Biochemist: The target is a cysteine-rich CPCC domain-containing protein from Bacillota: MKKYRCLCCGNLTLATRAEYDICPVCFWEDDAYLMLDGDEMRFLYYEQKPLPEDLLNLHSGANHGLTLKEGQQNYKAFGACEKEMIPHVRKPKPFEKS

The starting binder is a nanobody: QLQLVESGGGLVQAGGSMRLSCAASGTESIPMMGWHRQAPGKQRELVARILGGKPYYDDSVKGRFTISRDNTKNTVYLQMNSLKVEDTAVYYCAAATVWYDDGEPTYKRYWGQGTQVTVSS

Folding the sequences together gives this model.
Amino acid sequence: MKKYRCLCCGNLTLATRAEYDICPVCFWEDDAYLMLDGDEMRFLYYEQKPLPEDLLNLHSGANHGLTLKEGQQNYKAFGACEKEMIPHVRKPKPFEKS
Amino acid sequence: QLQLVESGGGLVQAGGSMRLSCAASGTESIPMMGWHRQAPGKQRELVARILGGKPYYDDSVKGRFTISRDNTKNTVYLQMNSLKVEDTAVYYCAAATVWYDDGEPTYKRYWGQGTQVTVSS
């Protein structure tokens, strides 16, 4: 079964791509709007390389207006895409980190 | 499987009020319910949600919108007061179910069909 990498925390936690699925590790909602440029190519391409700066700075309405960059910084700082989500997340499992 | 049924949308004049309802059917635990909206040409954005009994509101609706939930009916409500033309959008009920594997949560997102709210000047 294919898993998709959460763009916020980098873990292979999502069952679907771009359908607002919720990452159980950082609580980032997988926003379809951030994935619209070049649909299929963008999904395949960006899972395996650093994201472009203009994508990192787009505001995600589904994630309270956070940019992806802010979510990533928050995850590094306190383990969730934002502080309110800390009680609702878990650490990544070993198979999710690959 | 979870199904979400919205009701309550329509046309209202600016300054008016409207109440949206969303009932969840299914047997899954639903720790989060709320509302997103999408205006034409814009991304779907969070309006309000309840997670673990605690509400959250987007800054654009604070003080005007109130979210509440009846856990016995798995129904969430959005009371919208002091409506503005910029509140015009399709409003989607959103829910997240949880199940536990080895005591750790896994979430699944569900959406309603959407209901149009149109605020006229």

Where do they meet?

Structural biologist: The site includes the target's Y20, I22, P24 and F27, along with histidines H64 and H88, acidic E29 and E84, and basic R90 and K93. The nanobody uses all three CDR loops and part of its framework. Numbering is sequential along each chain, with no antibody scheme. All structures and binding effects here are computed estimates that experiments would have to confirm.

Biochemist: What happens with L51I in CDR2 and Y107E in CDR3?

Structural biologist: That candidate ranks far worse than the start, which remains the reference, our best design so far. Binder L51 originally touches target H88, while binder Y107 rests on target I22, P24 and F27 and hydrogen-bonds to the H88 backbone. The candidate has no reliable placement. Glutamate probably suits that nonpolar patch poorly, but either edit could contribute.

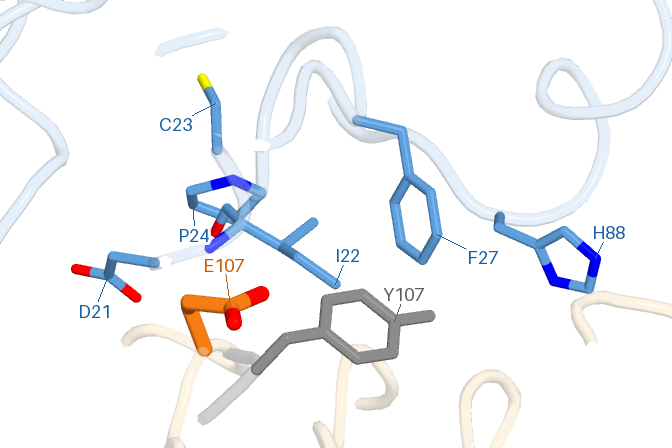
Y107E is shown near target I22, P24, F27 and H88, with the old side chain gray, the new one orange and target residues blue. These views use one predicted model apiece and draw its polar contacts as dashes; only those that persist from model to model count as bonds in the text.

Biochemist: And Y107F alone?

Structural biologist: Predicted binding is weaker, and the binding geometry becomes uncertain. Phenylalanine keeps the ring but lacks the hydroxyl, suggesting that the hydrogen bond to target H88 matters.

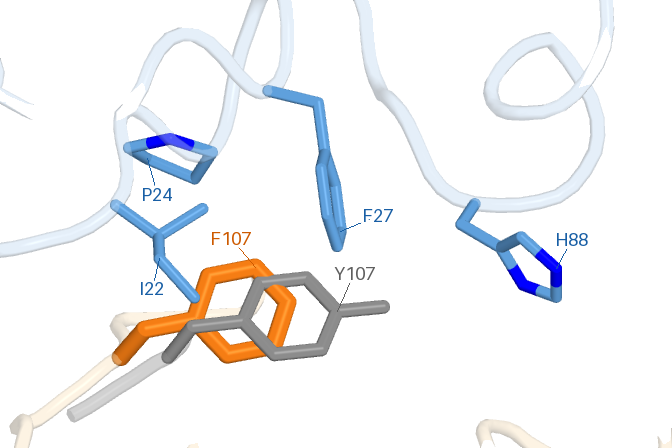
Y107F is shown with target I22, P24, F27 and H88.

Biochemist: How does Y107Q fare?

Structural biologist: It scores below the reference and cannot be placed with confidence. Glutamine can donate a hydrogen bond, but probably cannot replace the ring's broad contact with target I22, P24 and F27.

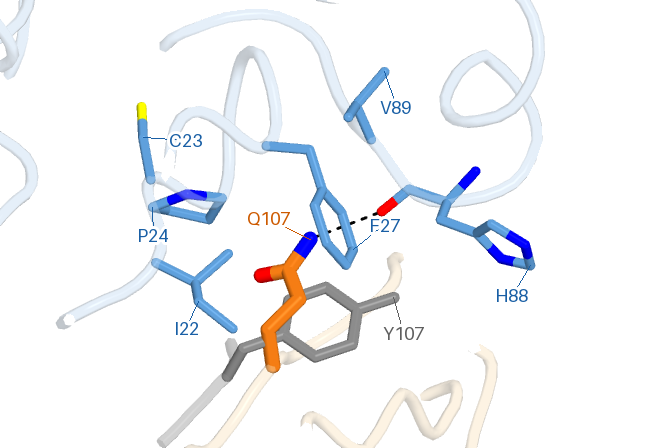
Y107Q appears beside target I22, P24, F27 and H88.

Biochemist: What about Y107R?

Structural biologist: It is predicted to diminish binding sharply. No dependable complex emerges, so I can only infer that a flexible, charged side chain is a poor substitute for tyrosine on this nonpolar surface.

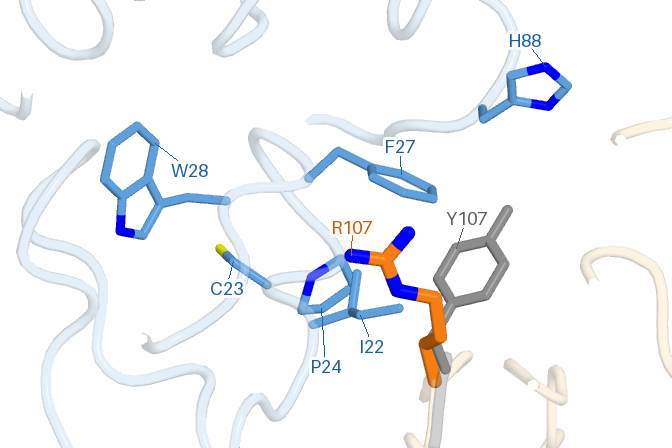
Y107R is laid onto the reference's pose near target I22, P24, F27 and H88.

Biochemist: What does R109F do, also in CDR3?

Structural biologist: It ranks far worse. Binder R109 lies against target Y20 and I22 and forms a salt bridge with E29. Phenylalanine offers nonpolar surface but cannot pair with that acid, which may explain why the candidate has no clear position.

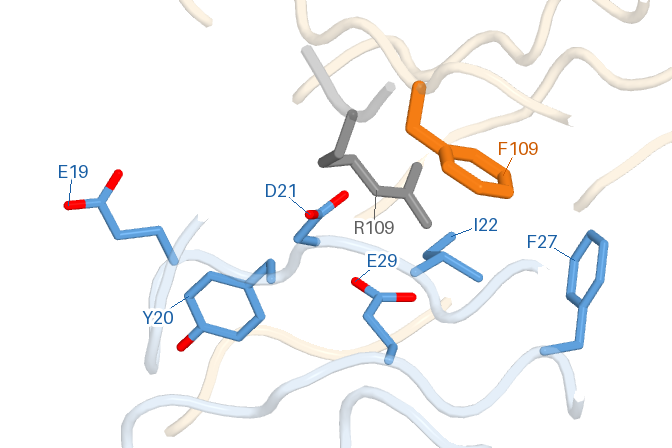
R109F is shown with target Y20, I22 and E29.

Biochemist: Suppose P105L accompanies Y107R?

Structural biologist: Predicted binding is much weaker than the reference's, with no trustworthy pose. Binder P105, in CDR3, normally leans on target R90 and hydrogen-bonds to it through the backbone. Y107R is already very damaging alone, so leucine's share is unknown.

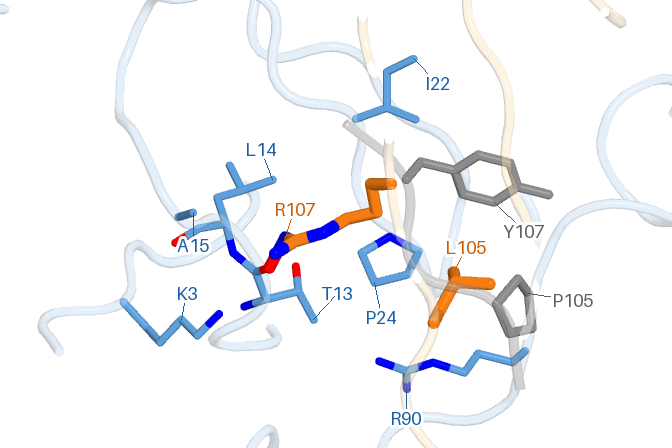
Y107R and P105L appear with target I22, P24 and R90.

Biochemist: And D101T with Y107R?

Structural biologist: This pair also scores far below the reference, its placement unresolved. Threonine cannot keep the salt bridge from binder D101 in CDR3 to target K93, but Y107R obscures any cost of that.

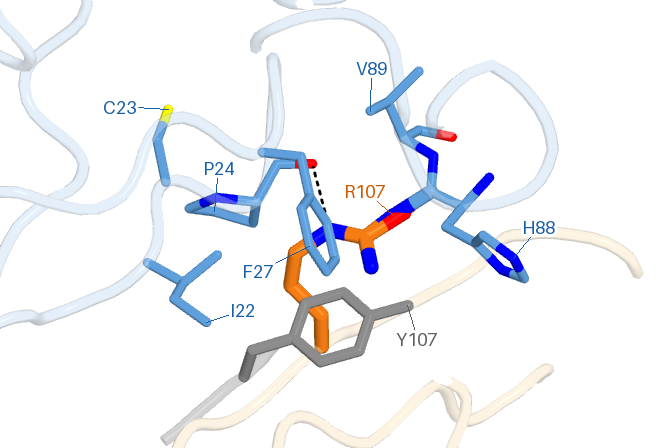
Y107R is drawn beside target I22, P24, F27 and H88.

Biochemist: What about L51S and Y56S in CDR2?

Structural biologist: Together they are predicted to be harmful. Binder L51 and Y56 sit against target H88 and H64, respectively. Small serines would probably leave those histidines less covered, although the new arrangement is uncertain and the effects cannot be separated.

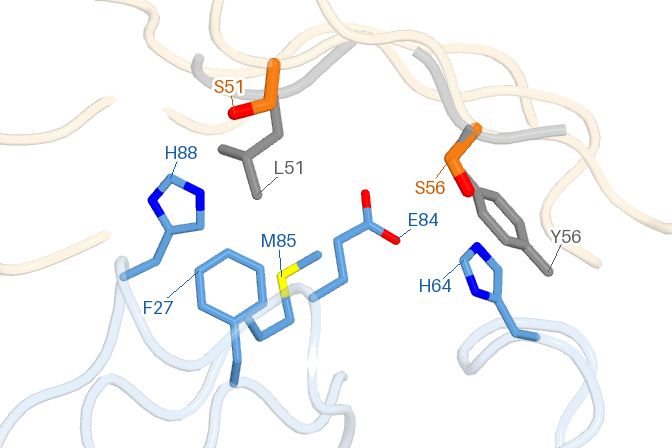
L51S and Y56S are shown with target H64, M85 and H88.

Biochemist: How do K54V in CDR2 and E104L in CDR3 fare?

Structural biologist: They are predicted to boost binding, and both enter the new reference. Binder K54 only grazes target E84, and valine makes no lasting contact. Binder E104 touches target R90, whereas leucine reaches both R90 and K93, plausibly along their hydrocarbon stems. Neither edit can take sole credit.

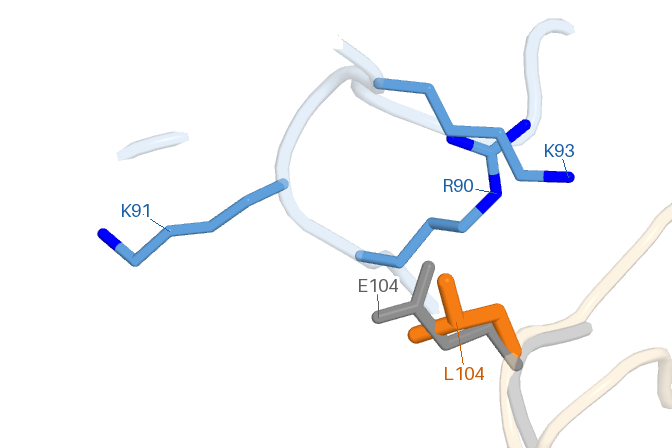
E104L appears with target R90, K91 and K93.

Biochemist: From there, what about R49L in CDR2 with L104I?

Structural biologist: The candidate ranks far worse. In the current reference, binder R49 forms a salt bridge with target E29 and a hydrogen bond to H64. Leucine can make neither, and isoleucine's branch near the backbone may fit less well against target R90 and K93. Without a reliable pose, both explanations remain open.

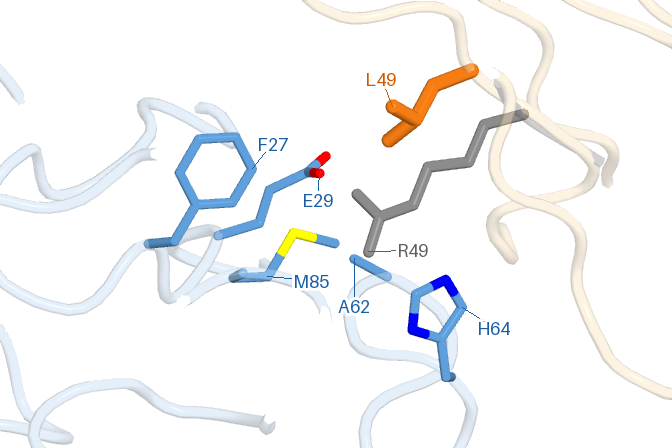
R49L is shown with target F27, E29 and H64.

Biochemist: What does P105I do?

Structural biologist: Predicted binding is weaker. Isoleucine keeps proline's packing and backbone hydrogen bond with target R90, and binder H36 even gains a hydrogen bond to target E29. The contacts don't explain the decline, though proline's rigidity may help shape CDR3.

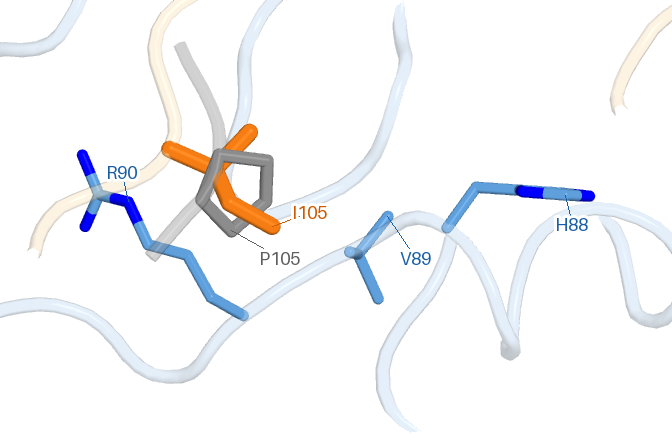
P105I is drawn beside target H88, V89 and R90.

Biochemist: And V54R with L104E?

Structural biologist: That scores far below the reference. Binder position 54 still has no consistent partner. Glutamate at 104 touches target R90 and forms a salt bridge with it, but loses leucine's contact with K93, while binder Y107 comes away from target P24. Lost packing may outweigh the salt bridge, though neither edit is isolated.

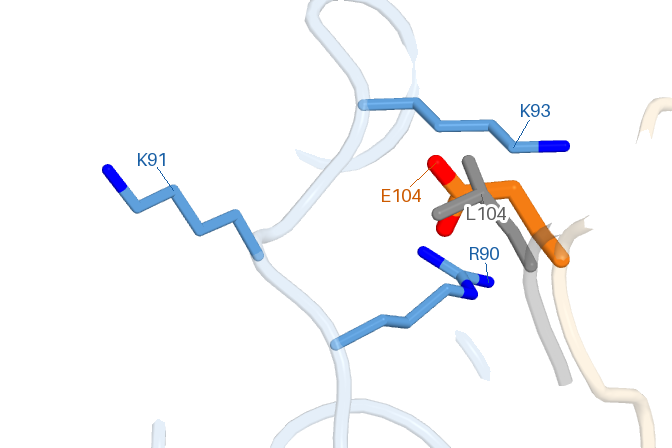
L104E is shown with target R90, K91 and K93.

Biochemist: What happens with R49E?

Structural biologist: It ranks better and becomes the reference. Glutamate keeps a hydrogen bond to target H64, but replaces the salt bridge to E29 with nearby like charges, so charge pairing doesn't explain the gain. Binder H36, in the framework, now touches target Y20. Perhaps the shorter side chain lets the surfaces settle together while still holding target H64.

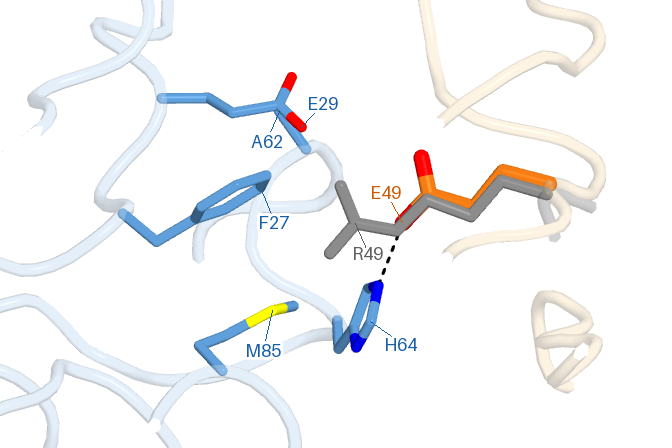
R49E appears with target F27, E29 and H64.

Biochemist: How about Y56Q?

Structural biologist: It is predicted to diminish binding. Glutamine still touches target H64 and adds a hydrogen bond to it, so the contacts give no obvious reason. Tyrosine's broad ring may cover the histidine better, which would also fit the candidate carrying serine here.

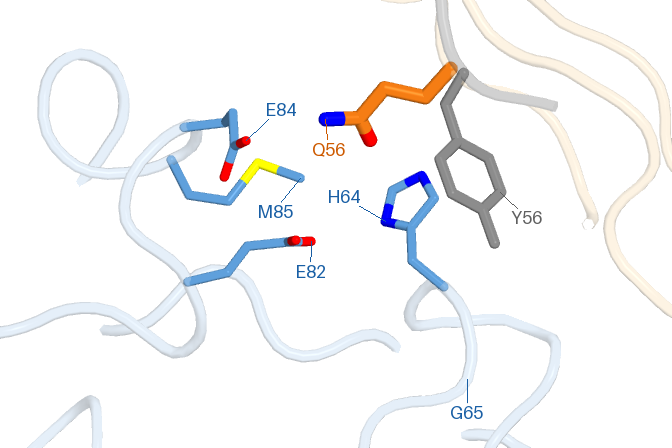
Y56Q is shown with target H64, G65 and M85.

Biochemist: What about Y107L with R109H?

Structural biologist: Predicted binding is far weaker, with no convincing docking arrangement. Leucine lacks the ring and hydroxyl that binder Y107 presents to the target. Histidine is shorter than arginine and mostly neutral, so it probably cannot maintain binder R109's links to target E29 and the Y20 backbone. Both losses could contribute.

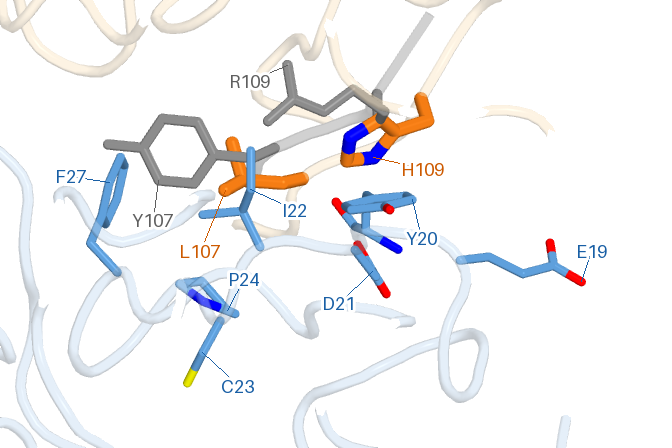
Y107L and R109H appear with target Y20, I22, P24 and F27.

Biochemist: And T106E in CDR3?

Structural biologist: It scores above the reference and is kept. Threonine has no stable target contact, whereas glutamate forms salt bridges with target R90 and K93. That attraction apparently outweighs the like charge of nearby target E96.

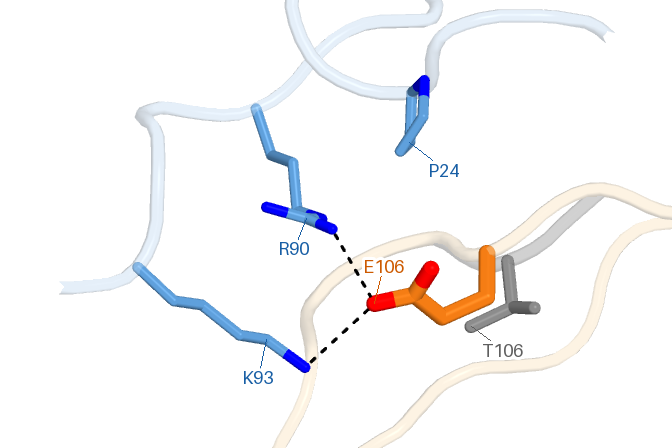
T106E is shown with target P24, R90 and K93.

Biochemist: Which design is best overall?

Structural biologist: The one carrying R49E, K54V, E104L and T106E, which ranks far better than the start and has a confidently predicted interface: QLQLVESGGGLVQAGGSMRLSCAASGTESIPMMGWHRQAPGKQRELVAEILGGVPYYDDSVKGRFTISRDNTKNTVYLQMNSLKVEDTAVYYCAAATVWYDDGLPEYKRYWGQGTQVTVSS

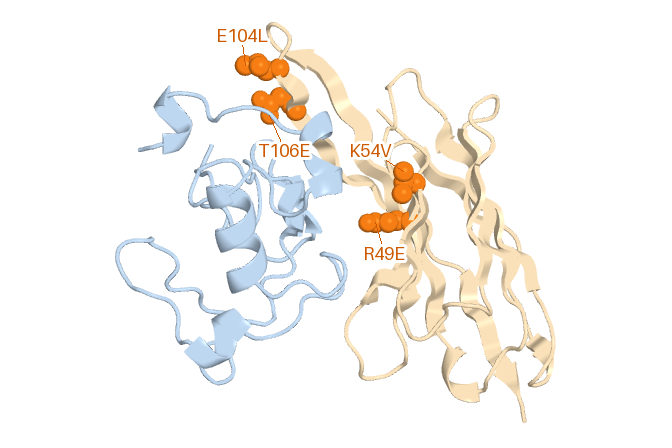
The whole complex shows the target in pale blue and the binder in pale orange, with side chains that differ from the start as orange spheres.

Biochemist: So what does this target want from a binder?

Structural biologist: The predictions favor a CDR3 anchored by tyrosine at 107, covering target I22, P24 and F27 and bonding to the H88 backbone, and by arginine at 109, pairing with target E29. Around target R90 and K93, they favor binder P105 and E106, with D101 retained and L104 supported only by paired edits.

In CDR2, they favor tyrosine at 56 and glutamate at 49, both against target H64, and more tentatively leucine at 51 against target F27, M85 and H88. They argue against replacing binder Y107, even with phenylalanine, removing the charge at 109, or giving up the proline at 105 or the ring at 56, even when a new hydrogen bond appears.